# A minibinder for Ribonuclease 3

The target was Ribonuclease 3 from Alphaproteobacteria.

Target sequence: MAALLGYTFRNRDLLKSALTHGSGSKGNTTTTYERLEFLGDRVLGLVIAEELYVRNPRKAEGALAQNFSLLVRAEACAEAARDLGISEHIRVGLKEKAQGMTNQTVILGDVMESILGAIYLDGGLEPARSLIMRLWEERLSSGTLLVKDAKSFLQEWALALGKAIPDYRIVSREGPDHSPSFTIAVTVEGFAEAIASAPSKRHGEQLAAEAFLRREKIRK

Starting binder sequence: MKRKLDIDLEEFLLDEDLEFDEVEIEVGKDEDGEPKFTVEAIQDEYGLVQLNFYDKKGKPILSIEANRKDALRFLRNHGKEYGLEDVLQ

Folding the sequences together gives this model.
């Protein structure tokens, strides 16, 4: 374990808990990875948000937020866990092991975050940052993580088809002033409309464009 | 394979405890008792739901990406504009 992580735990019970699924522990949820995952999610988020900020001084908050989501979602965490080679060290019940639970994206992602939470508690931020940087550096630097935001992608796609640029409009604004919900629609000539609701107009436009792209199976 | 659910769309959206990746729901009934629309429902890890509405021929009508509460509100307030006034019955 220490060689895989590049870190030697002072409290080995933290490492054991980080690797233990609820099915691998009887009756004591504080000995399983869920609480460490909660903490590790924030540790990962802090480090990744900082790196995005530092590396992209000319990108607006919306672009940073979109890249952040791609970098910290369950699929990205699971890929990092696979690169680390942690699957065989995850503690699950006998039935769950026979069913291949330790290879599931959700489980791998949860364990990746729980390990980061455990390292943070045991050794502080810097050893957690070192592991994150080792596993995420390629993803942070890859052209695949620099995919255009949904609005830009949809615009280029529509223009490539000889259509006018996508039209965005506000359908409604709901909720109290301190917690508004904007409903935004996007229209492309000849295609069904997509709408999204979000706390801001700009976020709603991105979500509407993304919903359009996903429905039409244009991206990926 | 997508799971097909035999459930009312309103009940589906009101069930905040229901976890799913991707499901199909048949909604609305014509004069023969056959469904008018198919809804493809996709949930992300943040609890947002994308609802893709298709007619009988599989043609897209509308997509909604919102939390469940906002999706319900949109359908109640604006569903008629898309011919979807009976999908919550």
């Amino acid at each position: 374990m220490a060689a895989l992580l590049g870190y030697t735990f002072r409290n080995r019970d933290l490492l054991k808990s980080a690797l233990t699924h609820g099915s691998g522990s009887k009756g004591n949820t504080t000995t399983t990875y869920e609480r460490l995952e909660f903490l590790g999610d924030r540790v990962l988020g802090l480090v990744i948000a900082e790196e995005l900020y530092v590396r992209n001084p000319r990108k607006a908050e919306g672009a940073l937020a979109q890249n952040f989501s791609l970098l910290v979602r369950a699929e990205a965490c699971a890929e990092a866990a696979r690169d680390l080679g942690i699957s065989e060290h995850i503690r699950v019940g006998l039935k769950e092991k026979a069913q291949g639970m330790t290879n599931q994206t959700v489980i791998l992602g949860d364990v990746m975050e729980s390990i980061l939470g455990a390292i943070y508690l045991d050794g502080g931020l810097e050893p957690a940052r070192s592991l994150i940087m080792r596993l995420w550096e390629e993803r942070l630097s890859s052209g695949t993580l620099l995919v255009k935001d949904a609005k830009s992608f949809l615009q280029e796609w529509a223009l490539a088809l000889g259509k006018a640029i996508p039209d965005y409009r506000i359908v409604s604004r709901e909720g109290p002033d301190h917690s508004p919900s904007f409903t935004i629609a996007v229209t492309v000539e000849g295609f069904a409309e997509a709408i999204a609701s979000a706390p801001s107009k700009r976020h709603g436009e991105q979500l509407a464009a993304e919903a359009f792209l996903r429905r039409e199976k244009i991206r990926k | 394979m997508k799971r097909k659910l035999d459930i009312d769309l309103e009940e589906f959206l009101l069930d905040e405890d229901l976890e799913f990746d991707e499901v199909e729901i048949e909604v609305g009934k014509d004069e023969d008792g056959e469904p008018k629309f198919t809804v493809e429902a996709i949930q992300d890890e943040y609890g947002l739901v994308q609802l893709n509405f298709y007619d009988k021929k599989g043609k897209p009508i509308l997509s909604i990406e919102a939390n469940r509460k906002d999706a319900l509100r949109f359908l109640r307030n604006h569903g008629k504009e898309y011919g979807l006034e009976d999908v919550l019955q």

All structures and effects described here were computed, and none was measured in an experiment.

## The binder's fourth strand and its loops

The first variant carried P60D, in a binder loop where the proline lay against target R215. The substitution was predicted to diminish binding severely, and no reliable bound arrangement emerged. Although aspartate can pair with arginine, the proline's compact ring and restrained backbone may have mattered more.

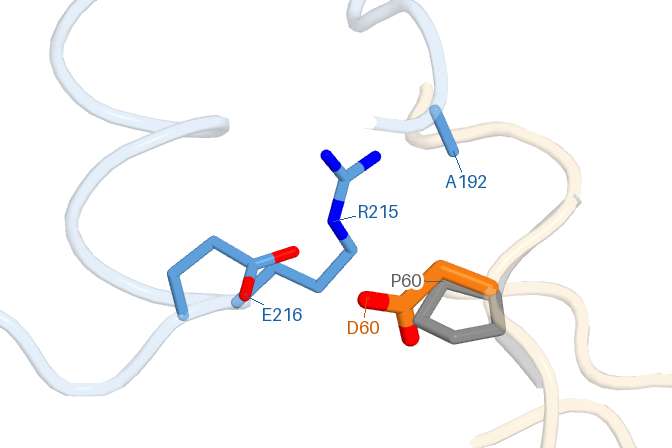
P60D overlaid on the earlier pose, with the old side chain gray, the new one orange, and target A192, R215 and E216 blue. These views use one predicted model apiece and draw its polar contacts as dashes; the description keeps to bonds found in a majority of the models.

K4R altered a binder loop residue that had no lasting contact with the target. Predicted affinity was essentially unchanged. The arginine preserved the charge and likewise found no partner, so the starting sequence remained the working design.

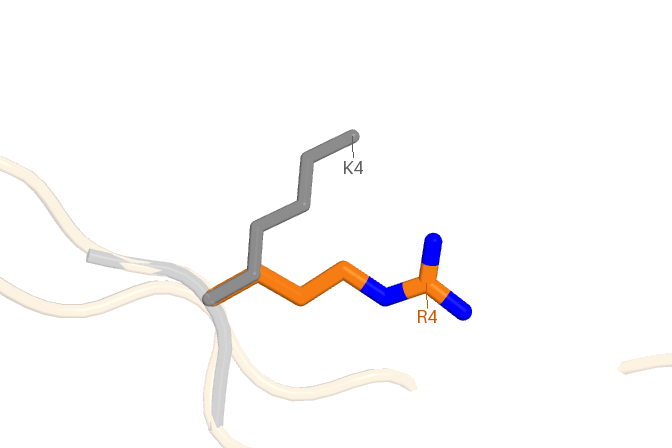
K4R, with the old binder overlaid on the new pose and no target residue near enough to draw.

On the binder's fourth strand, L62Y replaced a leucine that rested against target E193. The result was a large predicted loss. The variant could not be placed with confidence, perhaps because the space beside E193 did not accommodate an aromatic ring.

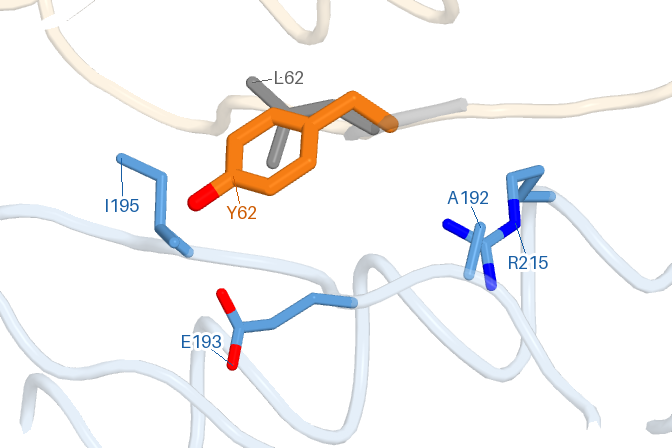
L62Y overlaid on the earlier pose, beside target A192, E193, I195 and R215.

S63D changed the next binder residue, which formed backbone hydrogen bonds with target E193 and I195, touched A194 and hydrogen-bonded to R215. It was predicted to be highly damaging. No dependable complex was obtained, and a plausible reason is the cost of stripping water from a carboxylate so close to the paired strands.

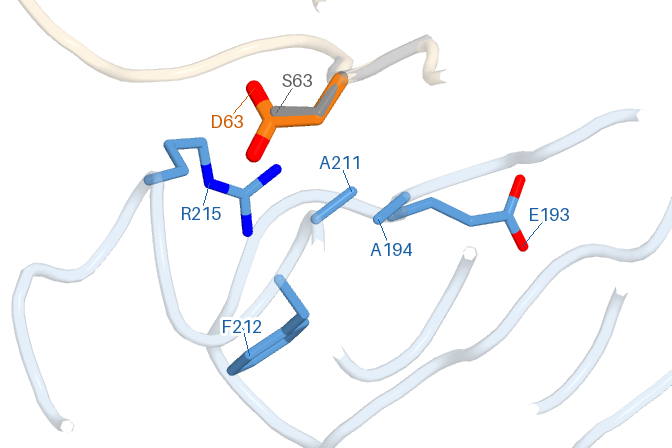
S63D overlaid on the earlier pose, among target E193, A194, A211, F212 and R215.

S63A/E65F altered the same serine together with binder E65, whose backbone paired with target I195 and S197 and whose side chain formed a salt bridge with R214. The pair was predicted to boost binding and entered the working design. Both positions kept their backbone bonds, while A63 contacted target A194 and R215, and F65 lay against L207, A211 and R214 on a target helix. Binder E40 gained a salt bridge to target K217, and binder Q50 lost its hydrogen bond to R214. Covering the helix's nonpolar surface probably outweighed the lost polar bonds, though neither substitution could be credited alone.

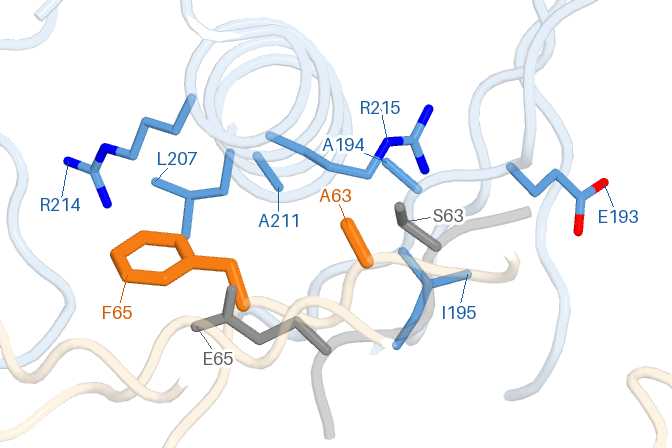
S63A/E65F with target E193, A194, I195, L207, A211, R214 and R215.

I61V shortened a fourth-strand residue that only grazed target A192 and E193. Predicted affinity decreased sharply. The valine made no persistent contact, and the binder shifted: its D44, Y46 and L48 met target R214, L70 and L207, respectively, while its E40 parted from K217 and its Q50 from A211. The isoleucine's slight contacts did not explain so large an effect.

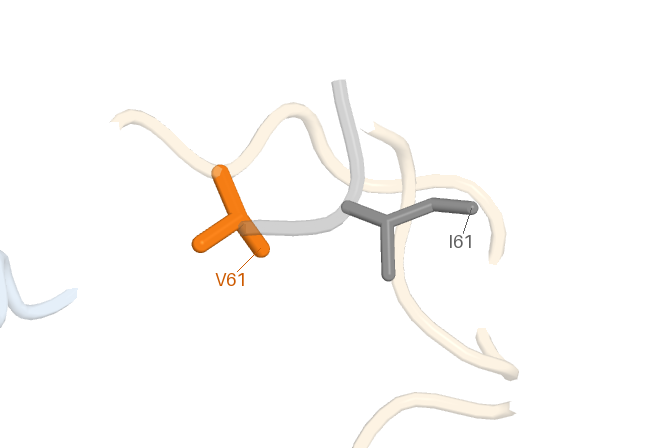
I61V, with the old binder superposed on the new pose and no target residue within drawing range.

## The third strand and the target helix

N52D placed a negative charge on the binder's third strand, where the asparagine had leaned on target R215. The variant was far inferior by the score and had no convincing bound position. Since the two side chains are nearly the same size, the likely cause was the added charge or the loss of the amide's hydrogen-bond donor.

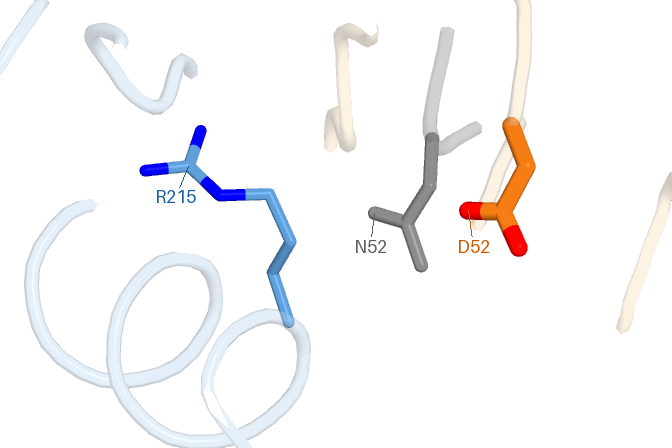
N52D beside target R215.

N52E put a longer acid in place of the same asparagine against target R215. This too was predicted to diminish binding greatly, and the placement was again uncertain. Extra reach did not help, suggesting that a nearby arginine was not enough to make this site suit a carboxylate.

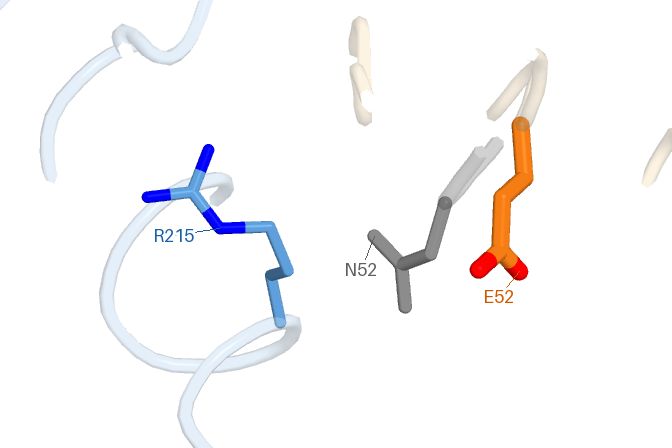
N52E beside target R215.

Elsewhere on that strand, L48N replaced a binder leucine with no regular target partner. It brought a predicted gain and joined S63A/E65F in the working design. The asparagine made no stable contact either, so direct interactions did not account for the gain. A polar group may simply have suited an exposed position better.

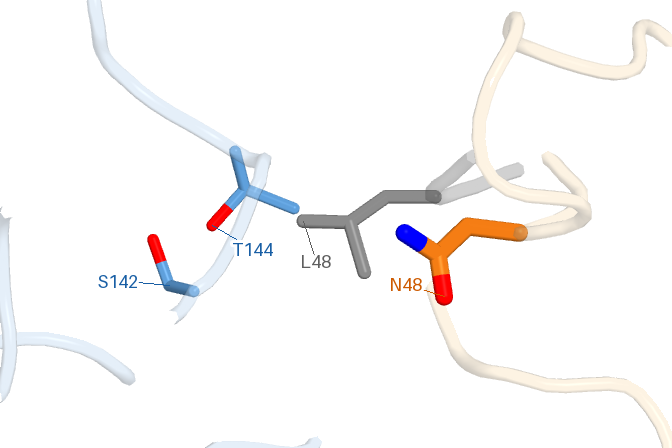
L48N with target S142 and T144.

## The paired strands and the binder's second helix

L62K/F74Y combined substitutions at the binder leucine beside target E193 and at a second-helix phenylalanine that covered target T183 and I195. Together they were predicted to be very damaging, and no trustworthy pose was found. Both added polarity where nonpolar side chains had packed, which may have been costly, but their effects could not be separated.

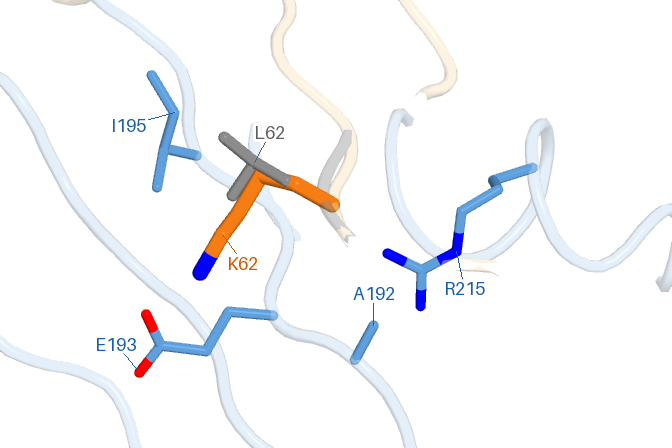
L62K overlaid on the earlier pose, near target A192, E193, I195 and R215.

A63Y enlarged the binder alanine that sat against target A194 and R215 within the strand pairing. A large predicted loss followed. The tyrosine kept the backbone bonds and those contacts, reached target A192 and E216, and hydrogen-bonded to E216. Binder D70 and F74 also gained contacts with target S197 and V171, respectively, but the E40 salt bridge to target K217 and the packing of Q50 against target R214 disappeared. The ring probably disturbed the fit along the helix, at a cost its added contacts could not repay.

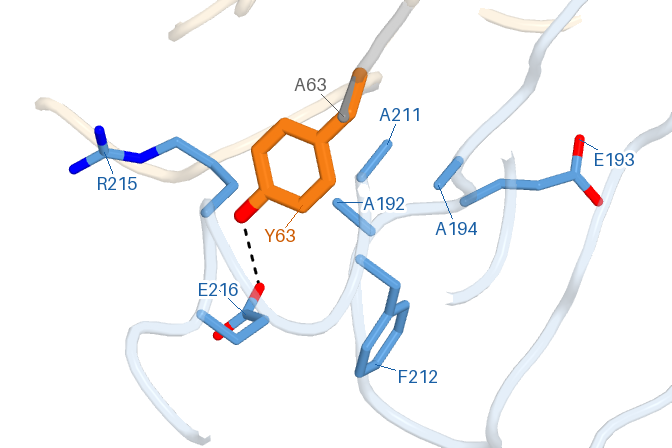
A63Y among target A192, E193, A194, A211, F212, R215 and E216.

K80N removed a charge from the binder's second helix, at a position without sustained target contact. It was predicted to be tolerated, with no clear gain, and was not carried forward. The asparagine also stayed out of the interface, consistent with the lack of effect.

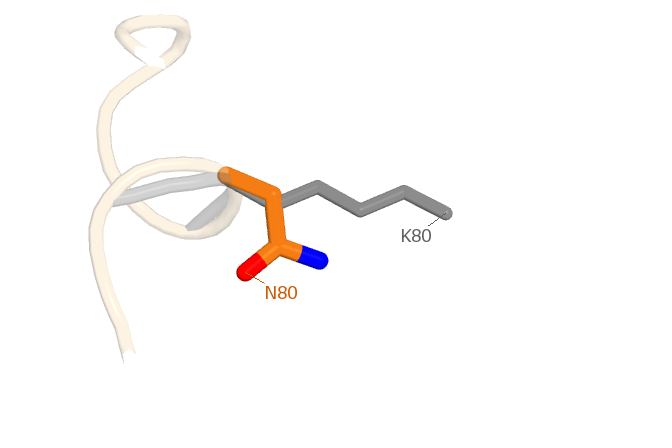
K80N, with the old binder placed on the new pose and no target residue close enough to show.

F65L exchanged an aromatic side chain for an aliphatic one. In the current working design, binder F65 retained its backbone bonds to target I195 and S197 but packed only against L207. Predicted affinity increased, and the substitution was kept. The leucine preserved the strand pairing and contacted target L207, E210, A211 and R214, while binder D70 gained a hydrogen bond to target S197. The smaller, branched side chain apparently fitted the helix surface more closely than the flat ring.

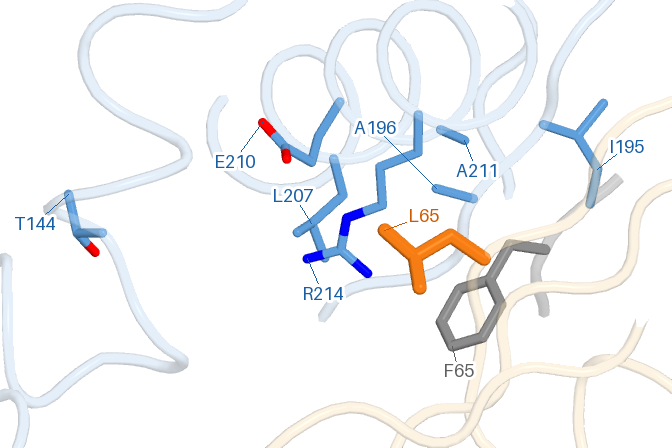
F65L with target T144, I195, A196, L207, E210, A211 and R214.

I61R introduced a long, charged side chain where the binder's isoleucine brushed target A192 and E193. The variant was about level by the score and was not adopted. The arginine only skimmed A192. Isoleucine was thus dispensable here, although the contacts did not reveal why arginine was tolerated and valine was not.

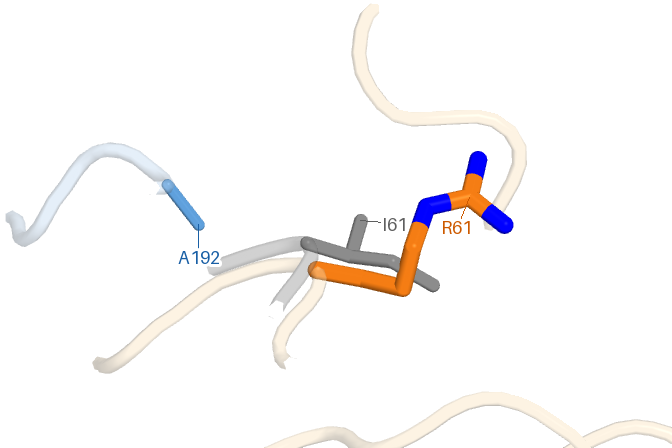
I61R beside target A192.

H78L/Y82R altered the binder's second helix, where H78 touched target V171 and Y82 both packed against and hydrogen-bonded to target E193. The combination was predicted to diminish binding strongly. Neither new residue held a contact, despite the potential for arginine to pair with E193. Binder N48 reached target L145, but binder E40 lost K217, P60 lost R215, and L65 lost its backbone bond to S197. One or both of the original rings probably helped to seat the binder as a whole.

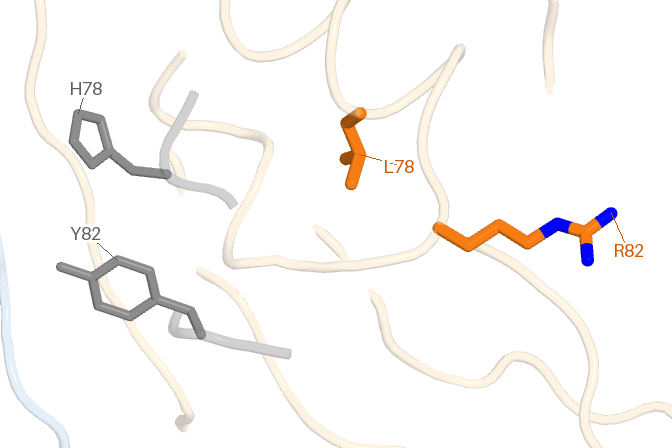
H78L/Y82R, with the old binder overlaid on the new pose and no target residue near enough to include.

## Around target R214 and R215

P60M put a flexible, nonpolar side chain in place of the binder's loop proline against target R215. Predicted affinity decreased steeply. The methionine still touched R215 and also reached target A192, so lost contacts were not the explanation. Together with P60D, this suggested that the proline mattered for the shape it gave the loop.

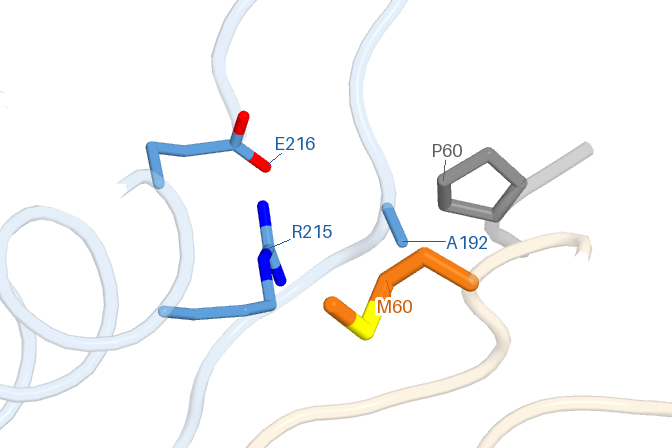
P60M with target A192, R215 and E216.

N52Y set an aromatic ring at the binder position where asparagine adjoined target R215. It was predicted to be severely damaging. The tyrosine maintained that contact, and binder F74 gained one with target V171. However, binder Q50 traded its packing and hydrogen bond at target A211 for a hydrogen bond to R214, and the E40 salt bridge to target K217 was lost. Bulk may have displaced these neighbours; with both acids also disfavoured, the site appeared to need a small, neutral residue.

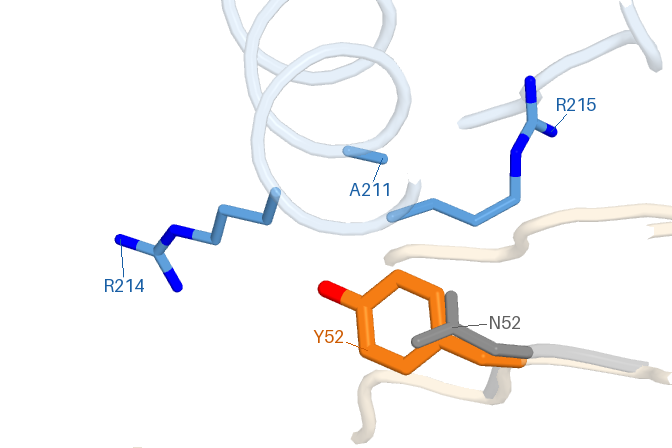
N52Y with target A211, R214 and R215.

A63S/L65E restored the starting residues where binder A63 met target A194 and R215 and binder L65 covered L207, E210, A211 and R214. The variant was far inferior by the score. Strand pairing persisted, the serine again hydrogen-bonded to target R215, and the glutamate touched A196 and formed a salt bridge with R214. Binder Q50 regained its bond to R214, while E40 and D70 lost theirs to target K217 and S197. The result supported the inference that these two positions, taken together, were better served by nonpolar packing than by polar bonds to the arginines.

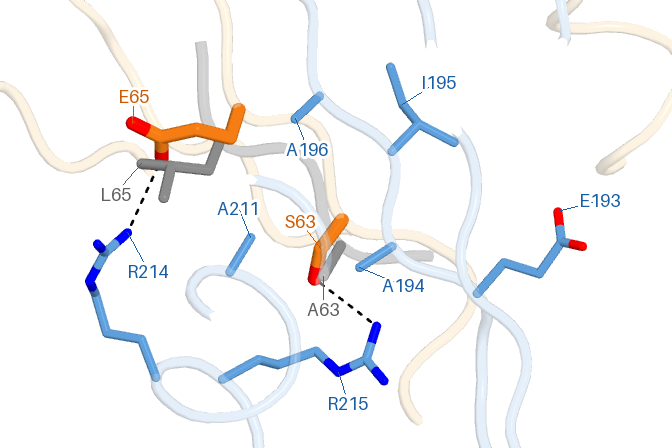
A63S/L65E with target E193, A194, I195, A196, A211, R214 and R215.

## The interface as a whole

The best design carried L48N/S63A/E65L relative to the start. It was far superior to the starting binder by the score, and its interface was predicted with confidence.

Final binder sequence: MKRKLDIDLEEFLLDEDLEFDEVEIEVGKDEDGEPKFTVEAIQDEYGNVQLNFYDKKGKPILAILANRKDALRFLRNHGKEYGLEDVLQ

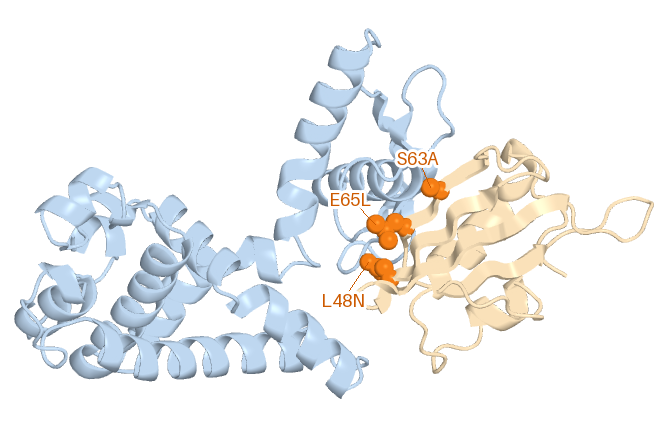
The final complex, with the target pale blue, the binder pale orange and side chains differing from the start shown as orange spheres.

The predictions favoured a binder strand whose backbone paired with target E193, I195 and S197 through positions 63 and 65. The preferred combination was a small side chain at 63, alanine, and a medium-sized aliphatic one at 65, leucine, lying against the target helix from L207 to R214. Binder L62 and I64 added packing against target E193 and I195.

On one side of this strand, the favoured design held the target helix with the neutral amides Q50 and N52 and the ring of P60. Farther out, binder E40 and D44 formed salt bridges to target K217 and R214, and Y46 rested on target S142 and G143. On the other side, the rings of binder F74, H78 and Y82 covered target T183, I195, V171 and E193, while D70 hydrogen-bonded to target S181 and S197. Many of these residues were never varied alone, so their individual importance remained uncertain.

The predictions argued against acids at binder positions 52, 60 and 63, despite the nearby target R215, and against tyrosine at 52, 62 or 63. They also disfavoured replacing P60, shortening I61 to valine, and the pairs L62K/F74Y and H78L/Y82R. Overall, they favoured compact, uncharged side chains at the centre of the interface, with salt bridges left to its rim.